# Tuning a minibinder against a Desulfofustis lipoprotein-sorting protein

The starting design was a 63-residue helical minibinder that laid its fourth helix across strands and loops of the target, an outer membrane lipoprotein-sorting protein from an unclassified Desulfofustis. Every structure and outcome here was computed, not measured.

Target, possibly one domain of the protein: MRIHHLAILVLLTTLLPISAGWAEDLEDGFMGYQWGSDISKYPGLKQLYSKGGLTFYASPGESYALEDMTIGDVIYGFYRGKFYAVYINLDTLEKYDAVERIMKVKYGLPDHKSSAKENLFTYKWKYRDVTIKLKRDQLQGSMKVAFYHEPTSNGLDQERRLIEIETSDQFFPLEKKENIDMVPFLDFWDMR

Starting binder: MTFREKLKEFLRNSSPEFREEMARLVLGNEDADELFEKIESMSDKDVEILYYFAYYYYRFYFR

Co-folded model of the target and the binder:
Amino acid sequence: MRIHHLAILVLLTTLLPISAGWAEDLEDGFMGYQWGSDISKYPGLKQLYSKGGLTFYASPGESYALEDMTIGDVIYGFYRGKFYAVYINLDTLEKYDAVERIMKVKYGLPDHKSSAKENLFTYKWKYRDVTIKLKRDQLQGSMKVAFYHEPTSNGLDQERRLIEIETSDQFFPLEKKENIDMVPFLDFWDMR
Amino acid sequence: MTFREKLKEFLRNSSPEFREEMARLVLGNEDADELFEKIESMSDKDVEILYYFAYYYYRFYFR
Repeated sequence: MRIHHLAILVLLTTLLPISAGWAEDLEDGFMGYQWGSDISKYPGLKQLYSKGGLTFYASPGESYALEDMTIGDVIYGFYRGKFYAVYINLDTLEKYDAVERIMKVKYGLPDHKSSAKENLFTYKWKYRDVTIKLKRDQLQGSMKVAFYHEPTSNGLDQERRLIEIETSDQFFPLEKKENIDMVPFLDFWDMR
Repeated sequence: MTFREKLKEFLRNSSPEFREEMARLVLGNEDADELFEKIESMSDKDVEILYYFAYYYYRFYFR
């Protein structure tokens, strides 16, 4: 029942002059969050993880409508304090199919890539400065969609490459305590 | 309920595999008992962060 209070907060946020509405253009942001805006504009976000210039947040209790379905598993990515990415877990095939259909209607035919080694299938759209990736793990069945604003994350690929060199994320054998701060969201983020 | 109590309850109700993964991420080992000990010594702020991390990590990778 308290979900109504969180929905009211989301609605009030969308009424602010900057927070965008239902028909927002993806070029400007995502669902009331503006690309490149400072984390300080969103005091309700809860920190999940921080490493280097990357910090990831969630908004517990916030959800979005996807047709007659509800999307509640959303992570917001900030690079050097600026909003650059959204990561969404799609927990049913129906949600995956709906996202695929909606993205194809709105943004046209995607590029696609299949990795037999990683058992991943990826659709990719580019809409102005935003990259959209829809992924499906063909063995474990996980399905995710991400939105990535390239100008706000300028230099992120270089910084990430340096971090990987310094901290080594080799699966075996790693025993560094620093790996405690590594969030698997980097694997999701790496879906570029 | 405190975030420390929420986190411990979440982990106790999770699978052994998830607890071992959390120990791997937090401690660099697979020792769930040591993970619970670590949680008792963490600051309240760090416990809140770990709670939300564990919750969303579970939903993205273990659910």

Along that helix, I49 met target Q47, Y52 lay against target K46 and P60, and Y56 covered target L48 and A58. Binder F53 and Y61 both touched target F185, while F60 nestled among target D73, I75, Y87, I88, N89 and K144. Binder R59 and R63 formed salt bridges with target D73.

1. The first trial scored R24N with E48Q. Predicted verdict: a loss. Binder R24 had only grazed target I180, and E48 target K46, yet the variant could not be placed reliably. Both mutations removed a charge, but such faint contacts did not explain the result.

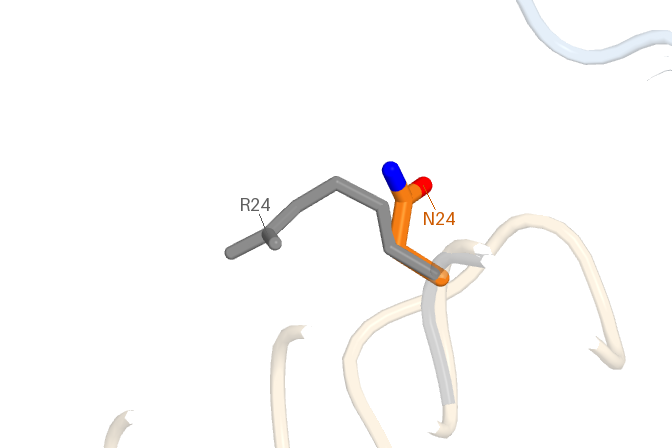
R24N overlaid on the earlier pose, with the old side chain gray and the new one orange; target residues, blue in other close-ups, are too distant to appear. Dashes in these pictures mark polar contacts in a single prediction; the discussion ignores those that don't recur across predictions.

2. What Y56F with R59Y did, basically, was sharply reduce predicted binding. Y56F removed a hydroxyl from the ring covering target L48 and A58, and R59Y removed a positive charge paired with target D73. Losing that salt bridge may have hurt, but no dependable complex emerged to check.

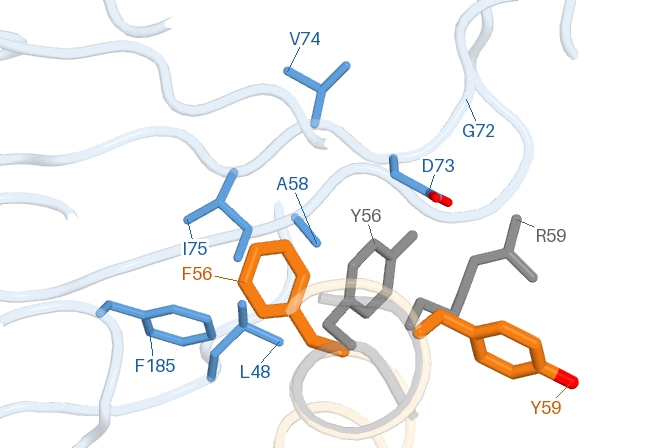
Y56F and R59Y overlaid on the earlier pose, near target L48, A58 and D73.

3. The modeling suggested that R59Q with F60M, versus the baseline, greatly loosened binding. Glutamine could not replace the charge facing target D73, and methionine put a flexible chain where a ring had met target I75, Y87 and their neighbors. Either could have mattered, and the new contacts were uncertain.

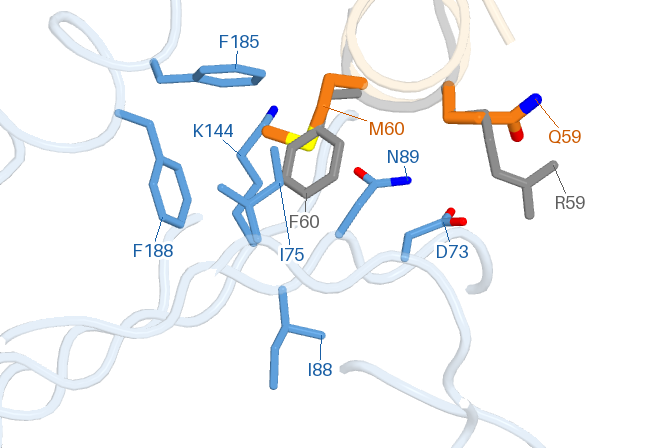
R59Q and F60M overlaid on the earlier pose, near target D73, I75, N89 and K144.

4. What L25A with E48R did to predicted binding was weaken it severely, leaving no clear placement. L25A shortened a side chain that had brushed target P184. E48R put a positive charge near target K46, so repulsion was one possible cause.

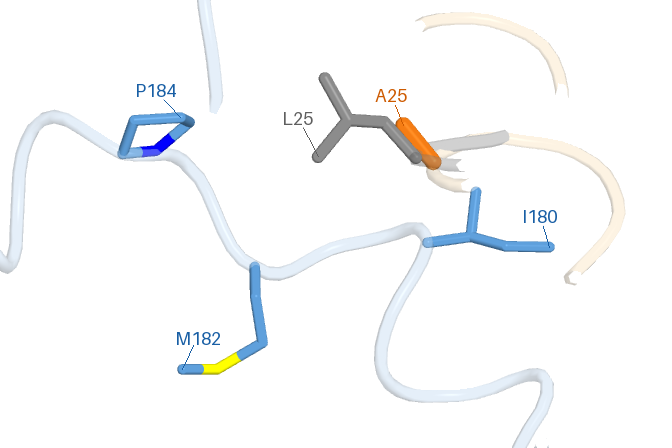
L25A overlaid on the earlier pose, near target I180, M182 and P184.

5. With L25M, Y56T and Y61L made, binding was expected to be much poorer. Binder L25 had been peripheral, but the tyrosines had rested on target L48, A58 and F185. Smaller side chains probably covered those hydrophobic residues less well, though the variant gave no trustworthy pose.

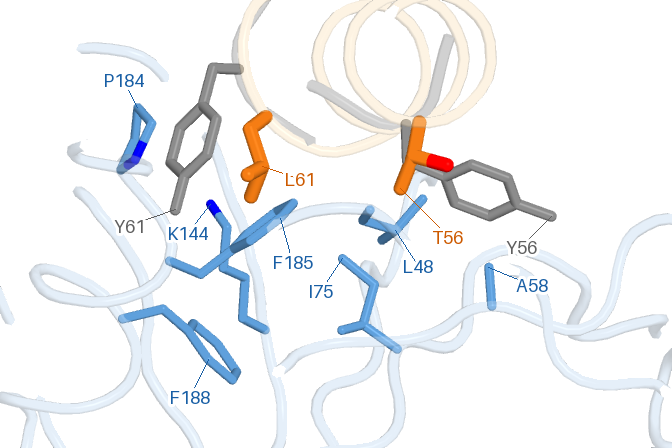
Y56T and Y61L overlaid on the earlier pose, near target L48, A58 and F185.

6. This trial scored I49M, Y52W and F60I. Predicted verdict: a gain, and all three entered the baseline. The binder shifted, with M49 reaching target L48 as well as Q47, and W52 setting a broader ring on target K46 and P60. Binder I60 touched only target N89 and F185, and the backbone hydrogen bonds from positions 59 and 60 to target N89 and K144 disappeared. Better packing at 49 or 52 may have outweighed those losses, but no mutation was tested alone.

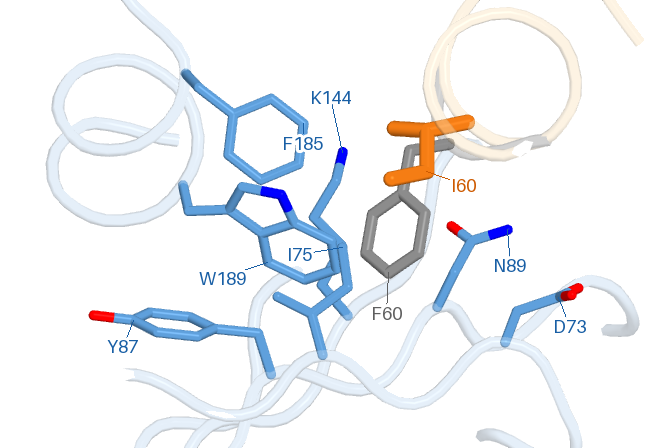
F60I with target D73, I75, Y87, N89, K144 and F185.

7. In essence, Y56L with I60F cut predicted binding drastically. Position 56 lost the ring that had covered target L48 and A58, and no convincing pose remained. Since phenylalanine had fitted at 60 in the starting design, Y56L was the likelier culprit, though the surroundings had changed.

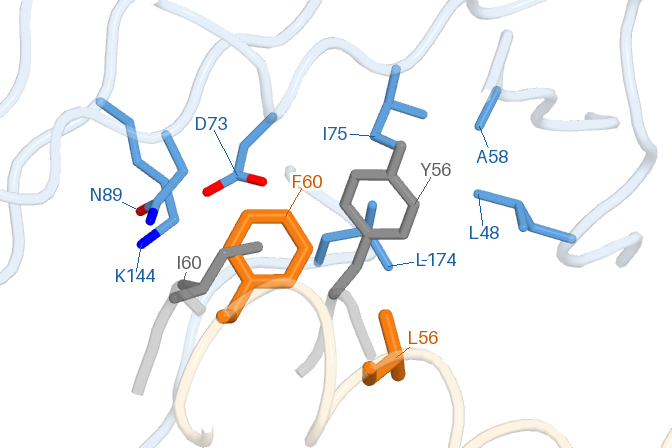
Y56L and I60F with target L48, A58, I75 and N89.

8. The modeled complex suggested that F3Y with I60W tightened binding relative to the baseline, and both were kept. In a shifted pose, Y3 just skimmed target K46, where F3 had made no steady contact. Binder W60 retained target N89 and F185, added I75, Y87, I88 and K144, and hydrogen-bonded to the backbone of target D73. Tryptophan offers a large ring plus an NH donor, which plausibly suited this partly polar pocket, although Y3 may also have contributed.

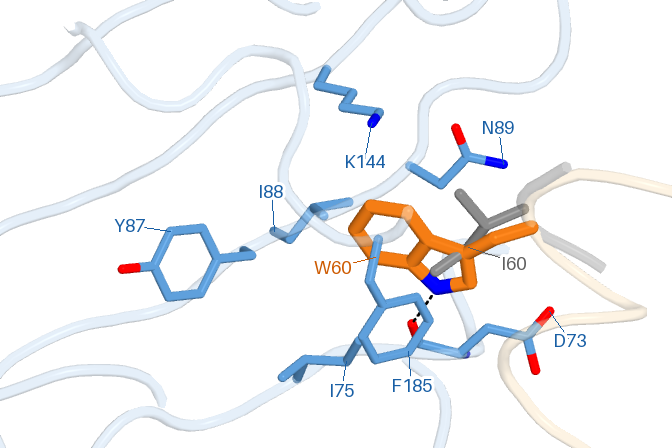
I60W with target D73, I75, Y87, I88, N89, K144 and F185.

9. What E17A with M49I did to predicted binding was strengthen it, making this the new baseline. The pose moved again, but position 17 had no steady target contact before or after, and I49 touched target Q47 and L48 just as methionine had. These contacts did not account for the gain.

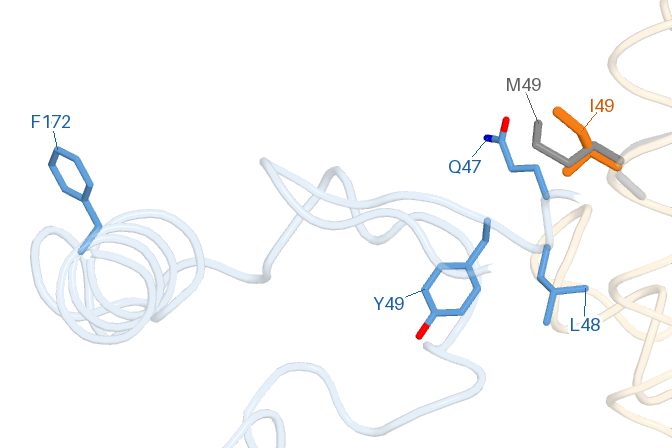
M49I with target Q47, L48, Y49 and F172.

10. With I49F and Y57N in place, binding was predicted to be far poorer, and the binder's position became uncertain. Phenylalanine may have been too bulky beside target Q47 and L48. Alternatively, a small, polar asparagine may have failed to replace the ring of Y57, which had come to lean on target F185.

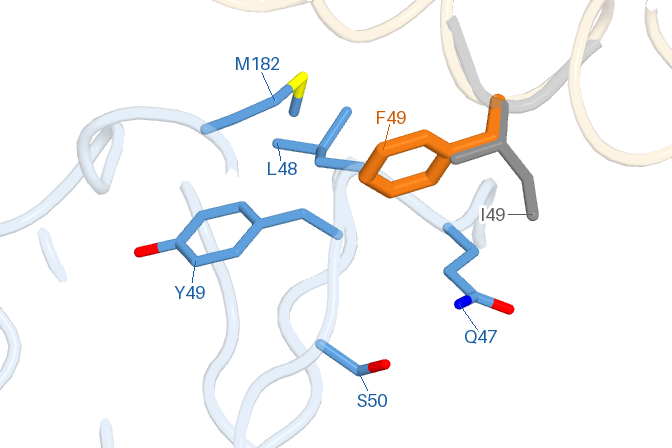
I49F overlaid on the earlier pose, near target Q47, L48 and Y49.

11. Next scored were I49Q, W52Y and W60F. Predicted verdict: a large loss. Binder Q49 kept target Q47 but let go of L48, while Y52 retained the same partners. F60 stayed in the pocket, lost target F185, and traded the hydrogen bond to target D73 for a backbone one to K144. As the binder shifted, Y61 lost its hydrogen bond to target K144, and R63 its salt bridge. New links, including E48 to target K46 and R59 to target N89, apparently did not compensate.

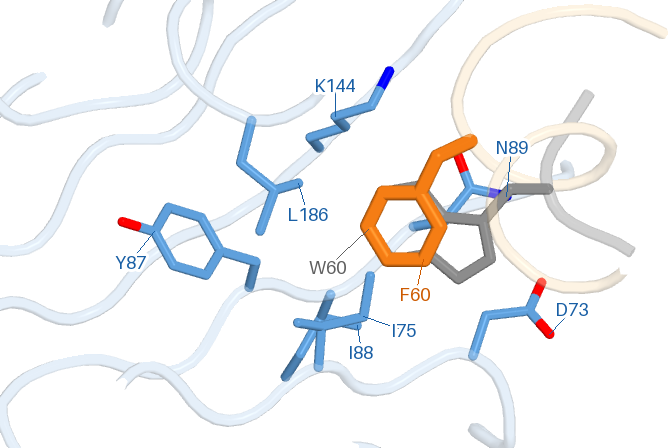
W60F with target D73, I75, Y87, I88, N89 and K144.

12. What L25I, F53I and Y61I did, basically, was lower predicted binding steeply. Binder L25 had no steady target contact, but F53 had spanned target L48, Y49 and F185. Binder Y61 had touched target F185 and hydrogen-bonded to its backbone and to target K144. An isoleucine side chain offers neither a flat ring nor a hydroxyl, perhaps explaining why no reliable pose emerged.

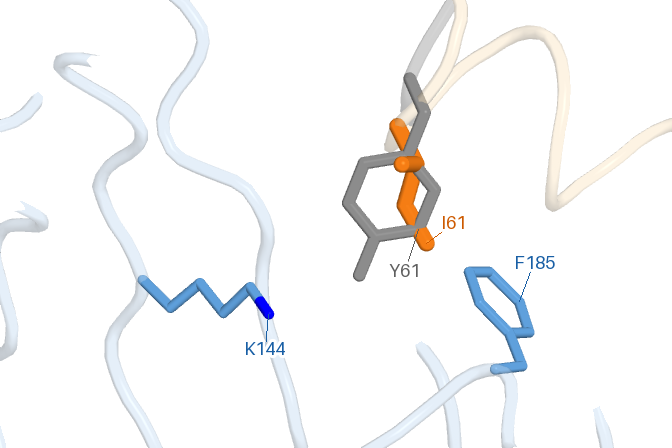
Y61I overlaid on the earlier pose, near target K144 and F185.

13. The modeling suggested that E48R, F53N and R59P made binding much looser than the baseline's, with no settled arrangement. There were several plausible causes: arginine could repel target K46, asparagine gave up hydrophobic bulk against target L48, Y49 and F185, and proline removed a salt bridge to target D73 while risking a distorted helix.

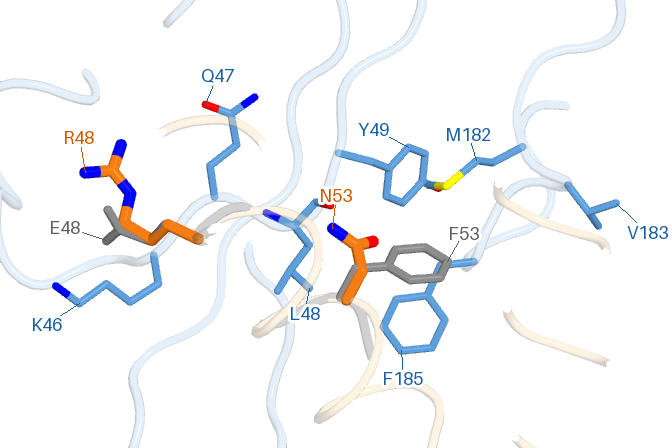
E48R and F53N overlaid on the earlier pose, near target K46, L48, Y49 and F185.

14. The effect of F53R, Y57F and R59G on predicted binding was to weaken it greatly. Binder R53 still met target L48 and Y49 but not F185, and F57 moved from target F185 to P184. G59 lost the salt bridge and merely brushed target N89. In the shifted pose, E48 gained a salt bridge to target K46, but W60 and Y61 lost their hydrogen bonds to target D73 and K144. The damage thus seemed to extend beyond the mutated positions.

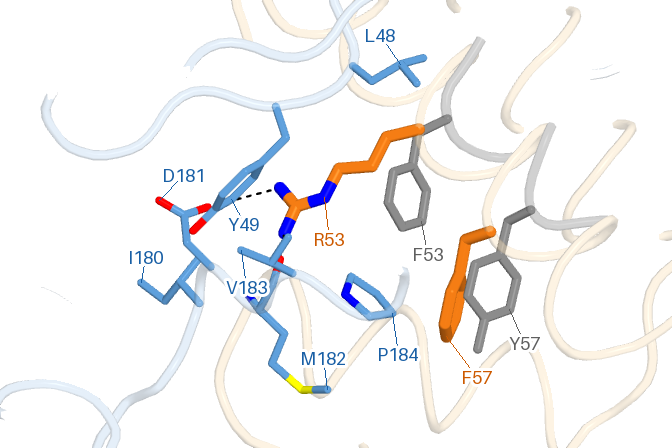
F53R and Y57F with target L48, Y49 and P184.

15. With V47A, R59N and W60F made, binding was expected to be far worse. Binder V47 had made no lasting target contact, whereas the other two mutations each removed a polar link to target D73, a salt bridge and a hydrogen bond. That double loss was a reasonable suspect, though the variant could not be positioned with confidence.

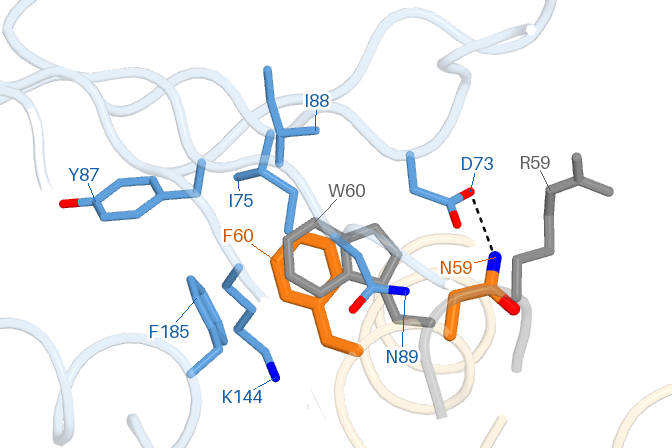
R59N and W60F with target D73, I75, Y87, N89 and F185.

The best design came from trial 9. It carried F3Y, E17A, Y52W and F60W, with position 49 back at isoleucine. Its interface was modeled confidently, and its predicted binding was far better than the starting design's.

Final binder: MTYREKLKEFLRNSSPAFREEMARLVLGNEDADELFEKIESMSDKDVEILYWFAYYYYRWYFR

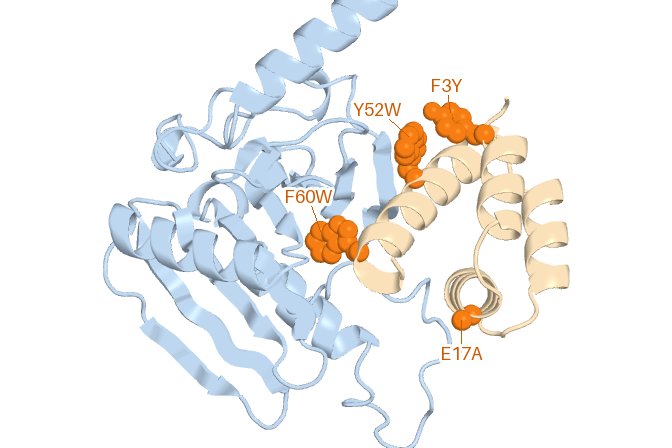
The final complex, with the target pale blue, the binder pale orange and the side chains that differ from the start as orange spheres.

For this target, the predictions favored a helix with an aromatic-rich face and positive charge at its end. Tryptophan at binder position 60 filled the pocket around target I75, Y87 and K144 and hydrogen-bonded to the backbone of D73, whose side chain paired with binder R59 and R63. Binder F53, Y57 and Y61 gathered around target F185, with Y61 adding hydrogen bonds. Isoleucine at 49 and tyrosine at 56 covered target L48, and tryptophan at 52 lay on target K46 and P60.

The predictions disfavored variants that replaced R59, removed the ring at 53, 56, 57 or 61, put phenylalanine or glutamine at 49, or neutralized or reversed the charge of E48. Because every trial combined mutations, these preferences are better supported as a pattern than one position at a time.